User: What surface does this minibinder cover on its target, an acyl-CoA thioester hydrolase from Streptosporangiales?

Target: MVESTPPDGTPPDGTPPERTPPERHIFPRAVRFGDIDSQGHVNNVRFLDYLEDARFGMLSLDPYVAGDEPFKGLVVTRHEIDYRRPLGFRAQPVRVETWVTEIRAVRFTLQYEIRDDEGLYVTAKSVMAAFDVERAAPRRLTENELTILKRYAAE

Starting binder: GEPVIVDVEVNGRRLRLDAETLDPEEVRGLSREEARELAEEIFRQLFERDVLSTRIAQSVVDALRPYFSPEEMLEILKRARERHERR

Here is the predicted structure of the unmutated complex.
Amino acid sequence: MVESTPPDGTPPDGTPPERTPPERHIFPRAVRFGDIDSQGHVNNVRFLDYLEDARFGMLSLDPYVAGDEPFKGLVVTRHEIDYRRPLGFRAQPVRVETWVTEIRAVRFTLQYEIRDDEGLYVTAKSVMAAFDVERAAPRRLTENELTILKRYAAE
Amino acid sequence: GEPVIVDVEVNGRRLRLDAETLDPEEVRGLSREEARELAEEIFRQLFERDVLSTRIAQSVVDALRPYFSPEEMLEILKRARERHERR
């Protein structure tokens, strides 16, 4: 290996922080034998399931368990996925870490990392659109939905 | 964390399951109707014991993925809560 590694990201002494990093939603996801392809690694297509499962936890289960309403209709309009390091079968779950990078009146953007303490396996983005199923049209995010999203957004 | 053990009977079969780390193999071979009964009873016990969390619910959702989508599992969870609260 001859590739240069950039310096670590330690801030200079005395520099004020520019902003508080967003809280990340943490979803531990089992790596199942059925996820593994013939090369011994999680099949790239299966990572979309990991992202979907994380969104379900963040946007449906967490609110429901907390006594709030789950998000209403949402659709994914775009995924961007970078496969950084092969993820092999293991007994320990990986973490899907999710946060919010952009909020608009009718859409928002999620950022993800799939990782453990040893490495970063996948980075991804999803553009989510709020959708009114009965009207078949875009809808505004509700106040409750905005409150949930803002928890995971940088201030 | 401590295991969250649930004992469930479905169609005369007794299952002893750890809801935090539910394995799809432990629930293999059920009919769809039996899988629904299992899910409802697991959630009912979790509500009764006041130990339901997102992590535990997700474990159940993941293990029953061959039978139900996550959205269907949310509806099963809601029905189990409603039935619990009526008692």

Expert: It covers a helical stretch bearing the target's acidic E52, D53 and D62 and hydrophobic F56, L61 and Y64, with F27 on a strand and R32 on a loop nearby. The structures are computed, and every reported effect on binding comes from calculation rather than experiment. Each variant is compared with the template, the best design so far.

User: In the binder's helix 3, K78 lies against the target's Y64. What does K78M do?

Expert: Predicted binding is unchanged, so the edit is not kept. Methionine also meets Y64, suggesting that this contact needs no charge.

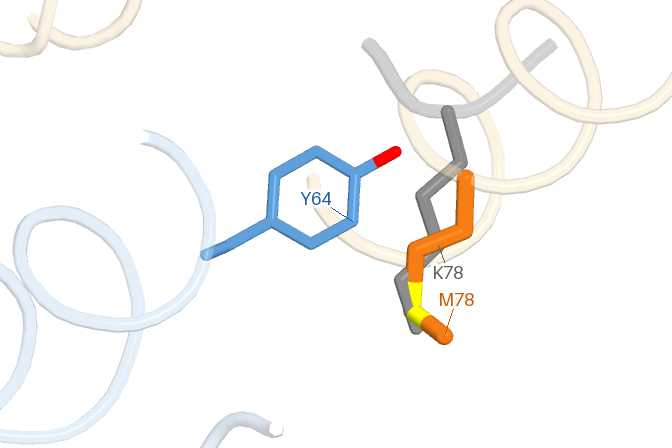
K78M beside the target's Y64, with the old side chain gray, the new one orange and target residues blue. The close-ups each come from a single predicted structure, whose polar contacts are dashed; some don't hold up in repeat predictions, and the text doesn't count them.

User: What about A57I in helix 2, where alanine touches the target's L61?

Expert: Predicted affinity is about the same, and the template stays. Isoleucine still touches L61, while the binder's R65 loses its salt bridge to the target's E52. The extra bulk seems merely tolerated.

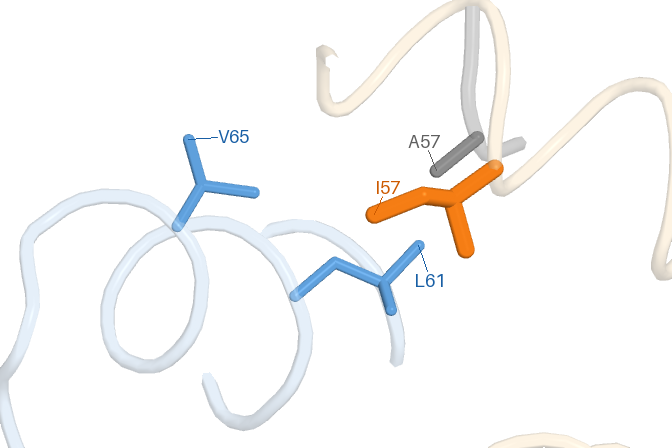
A57I with the target's L61 and V65.

User: R81, in helix 3, also rests on the target's Y64. How does R81K fare?

Expert: Computed binding goes down, so arginine stays. Lysine still reaches Y64, but arginine's flat guanidinium group may suit the aromatic ring better.

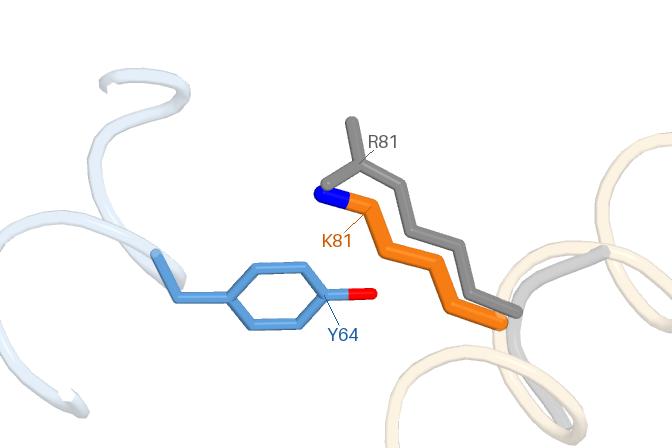
R81K with the target's Y64.

User: And R55A, at a helix 2 position with no consistent target contact?

Expert: It ranks about level and is not adopted. Alanine makes no lasting contact either.

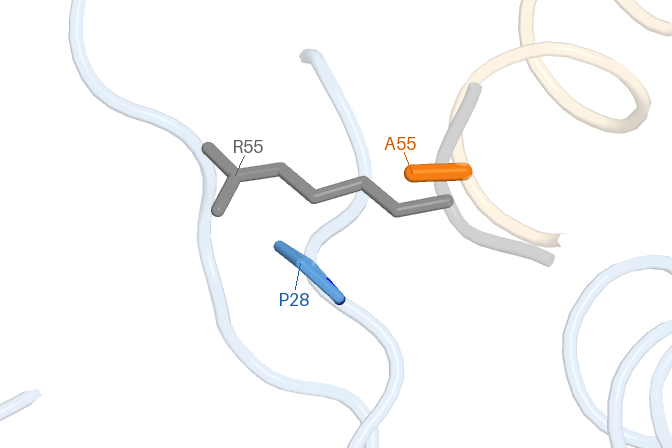
R55A with the target's P28.

User: In helix 2, Q58 touches the target's F27 and L61, and the binder's D62 sits near the target's D53. What if Q58S and D62L come together?

Expert: Predicted binding is improved, and this becomes the template. S58 keeps only the F27 contact. L62 lies against D53 and makes a backbone hydrogen bond with the target's R32. Removing repulsion between the aspartates plausibly helps, though neither edit is tested alone.

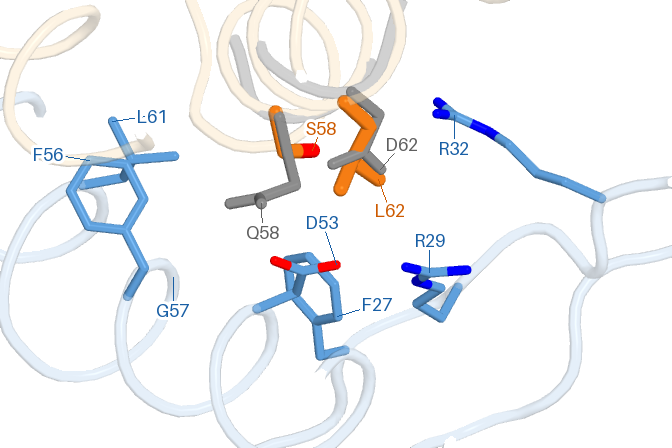
Q58S and D62L with target residues including F27, R32, D53 and L61.

User: A63 in helix 2 grazes the target's R32, and L77 in helix 3 contacts its Y64. What happens with A63M and L77R?

Expert: The variant ranks far worse and is dropped. It has no reliably predicted placement, so contacts cannot explain the loss. Added bulk at 63 or charge at a hydrophobic contact could be responsible.

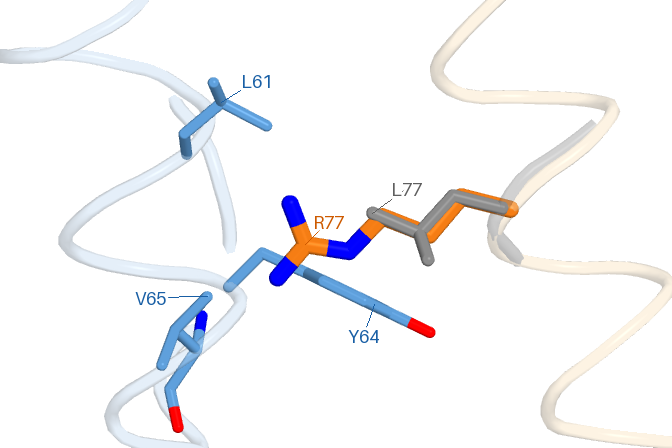
L77R, with the variant laid onto the earlier design's pose, beside the target's L61, Y64 and V65.

User: The template's R65, in helix 2, forms salt bridges with the target's D49, E52 and D53, and lies near its positive R29. What does R65K do?

Expert: Predicted affinity is higher, and K65 is carried forward. Lysine keeps only the D53 bridge and remains near R29. The contacts do not explain the gain, but they caution against judging a design by its salt bridges alone.

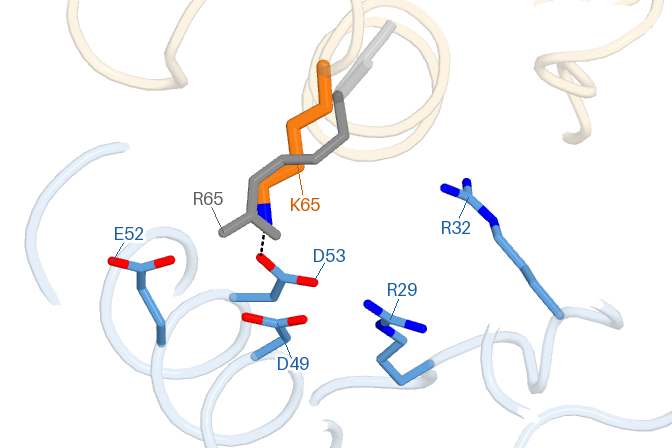
R65K with the target's R29, D49, E52 and D53.

User: The binder's P70, in helix 3, sits against the target's F56. How about P70M?

Expert: Predicted binding is weaker, so proline stays. Methionine still touches F56, but a long, flexible side chain may fit this spot less well than a compact one.

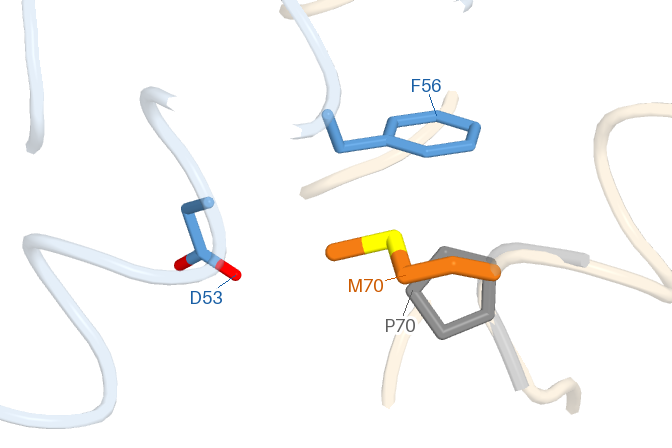
P70M with the target's D53 and F56.

User: K78 still meets the target's Y64. What does K78M do on this template?

Expert: Again, computed binding hardly moves, and lysine stays. Methionine preserves the Y64 contact, so either chain seems adequate.

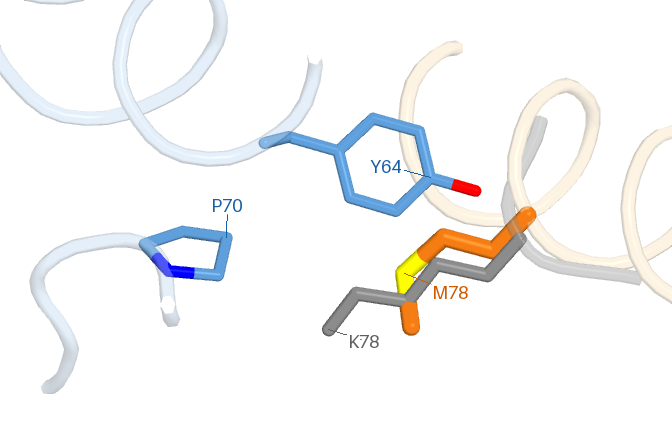
K78M with the target's Y64 and P70.

User: The binder's L62 contacts the target's F27, D53 and R32, while K65 pairs with D53. What about L62N with K65R?

Expert: Predicted binding is reduced, and neither edit is kept. N62 touches the target's R29 and hydrogen-bonds to R32 and the A30 backbone, while R65 retains the D53 bridge. The binder gains contacts with the target's V65, but its T54 loses a hydrogen bond to the target's D62. Undoing the favorable R65K could account for the decline, so asparagine's own effect is unclear.

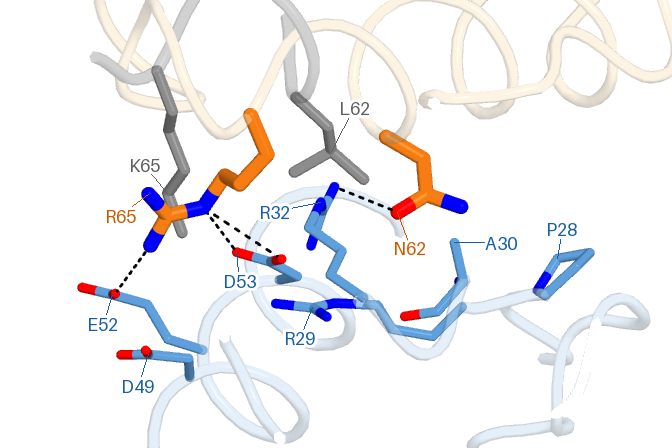
L62N and K65R with target residues including R29, A30, R32 and D53.

User: The binder's A57 now only brushes the target's L61. What follows from A57D?

Expert: Predicted affinity is much lower, and alanine stays. No dependable bound structure emerges. Since isoleucine is tolerated here, charge is a likelier problem than size: aspartate would face the hydrophobic L61, near the target's acidic D62.

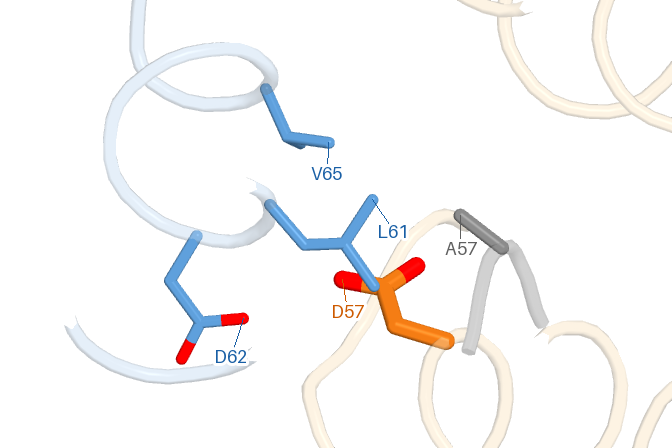
A57D with the target's L61, D62 and V65.

User: What about R28S, in a binder loop that makes no regular contact with the target?

Expert: Predicted binding is essentially unchanged, as is the template. Serine also stays out of the interface.

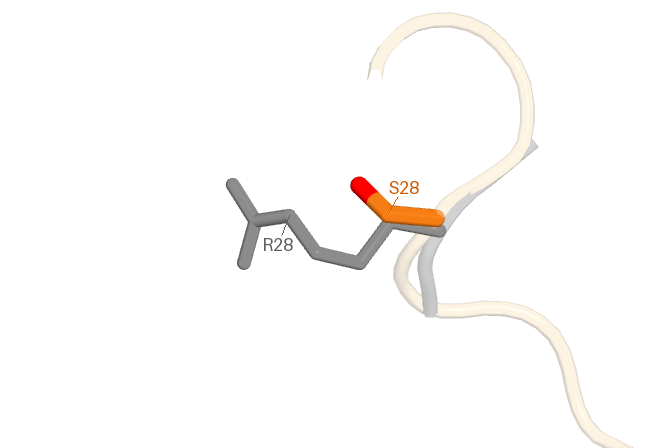
R28S, with no target residue close enough to be drawn.

User: Back at the binder's L62, which meets the target's F27, D53 and R32, how does L62Y fare?

Expert: It ranks worse, so leucine remains. Tyrosine touches and hydrogen-bonds to R32 but gives up F27 and D53, and the binder's P24 loses R32. The larger ring may fit this space poorly.

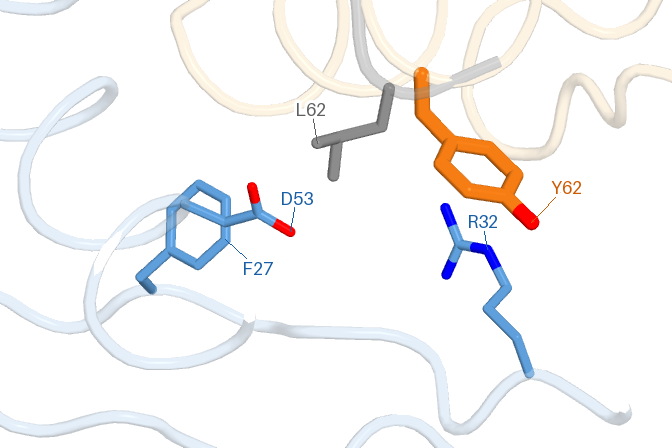
L62Y with the target's F27, R32 and D53.

User: In helix 3, the binder's P70 rests on the target's F56, and E71 just skims it. What do P70N and E71M do together?

Expert: Computed binding goes up sharply, making this the template. Both new residues contact F56, and N70 hydrogen-bonds to the target's D53. Elsewhere, the binder's L52 gains the target's V65, L62 shifts from F27 and D53 toward R29, and L74 leaves Y64. The new hydrogen bond and a hydrophobic replacement for glutamate near an acidic patch could both help, but their shares are unknown.

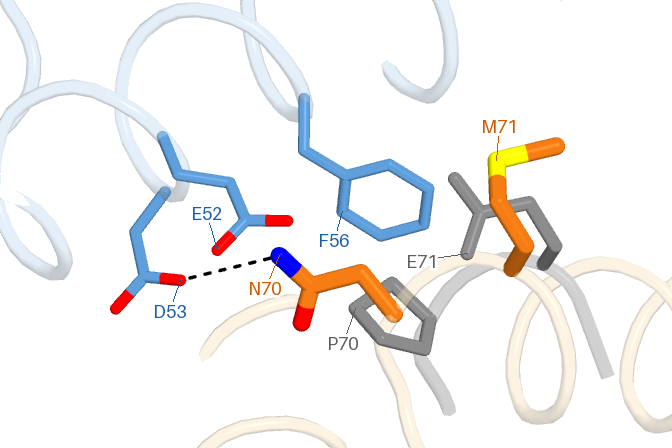
P70N and E71M with the target's E52, D53 and F56.

User: Further along helix 3, L74 touches the target's F56 and P70, and L77 its Y64. What about L74I with L77F?

Expert: Predicted binding is far weaker, and both leucines stay. I74 adds the target's S60, while F77 adds L61 and a backbone hydrogen bond with Y64. However, the binder's N70 loses its bond to D53. The altered shapes may shift the helix, though neither edit can be singled out.

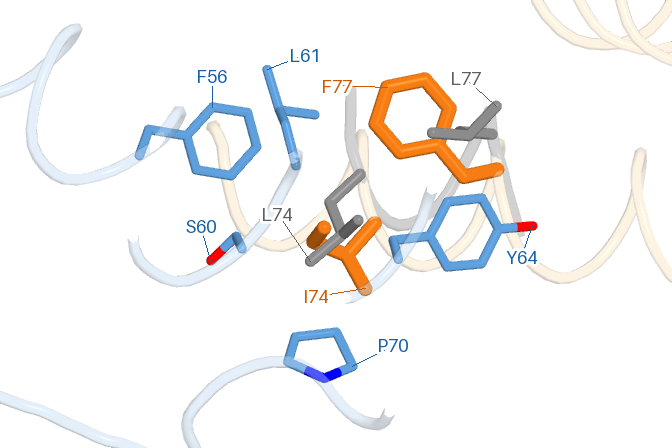
L74I and L77F with the target's F56, S60, L61, Y64 and P70.

User: T54, in helix 2, touches the target's L61 and hydrogen-bonds to its D62. N70 bonds to its D53 and touches F56. How do T54S and N70M fare?

Expert: Predicted affinity is much lower, so the template stands. S54 keeps the hydrogen bond but loses L61. M70 touches D53 and F56 without the hydrogen bond. Either loss could matter.

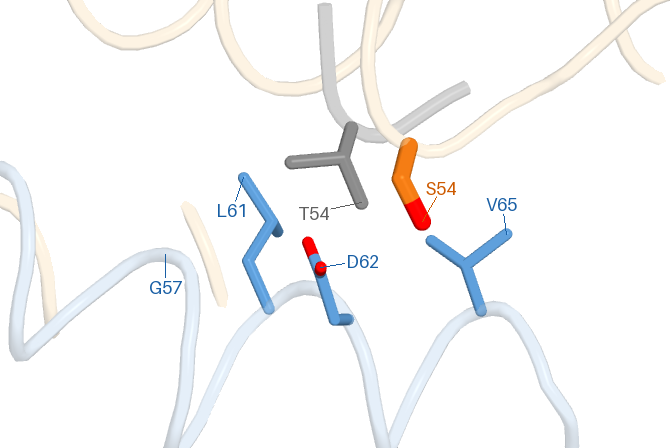
T54S with the target's G57, L61, D62 and V65.

User: And L22I, at a loop position with no stable target contact, plus N70M, replacing that same partner of the target's D53 and F56?

Expert: Computed binding goes down steeply, and both edits are dropped. I22 stays off the interface. M70 touches the target's E52 and F56 but lacks the D53 bond, and the binder's L74 loses F56. Every variant with M70 ranks worse, which points to methionine, although an indirect effect of I22 is possible.

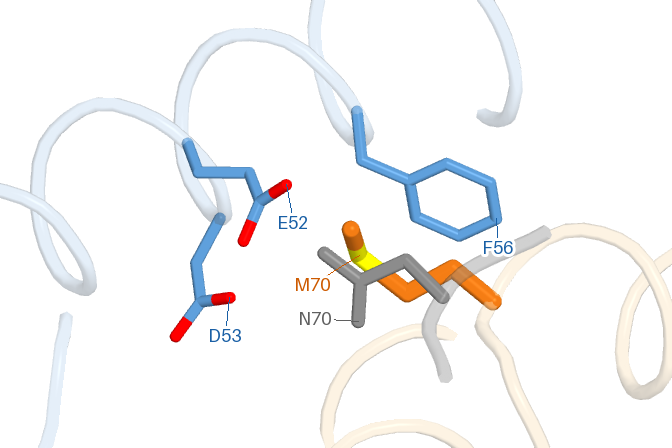
N70M with the target's E52, D53 and F56.

User: Which design is best overall, and what does this target want?

Expert: The best carries Q58S, D62L, R65K, P70N and E71M, and its predicted binding is far stronger than the starting design's, with a confidently modelled interface.

Final binder: GEPVIVDVEVNGRRLRLDAETLDPEEVRGLSREEARELAEEIFRQLFERDVLSTRIASSVVLALKPYFSNMEMLEILKRARERHERR

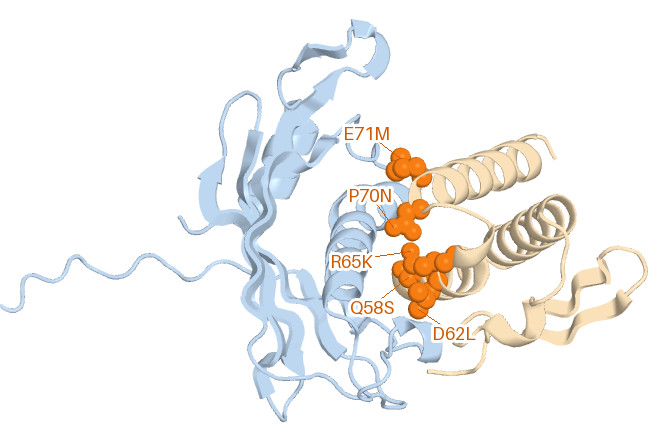
The final complex, with the target pale blue, the binder pale orange and side chains that differ from the start as orange spheres.

The predictions favor hydrophobic cover for the target's F56, from the binder's V61, M71 and L74, and contact with its Y64 from L77, K78 and R81. Arginine is preferred to lysine at 81, while 78 also accepts methionine. The target's D53 is best served by lysine at binder position 65 and asparagine at 70, the latter seen only alongside M71.

Along helix 2, they favor T54, which touches the target's L61 and hydrogen-bonds to its D62, a nonpolar residue at 57, and S58 together with L62 by the target's F27 and R32. They disfavor aspartate at 57, tyrosine at 62, methionine at 70, and the pairs A63M with L77R and L74I with L77F. Extra contacts alone do not ensure stronger predicted binding.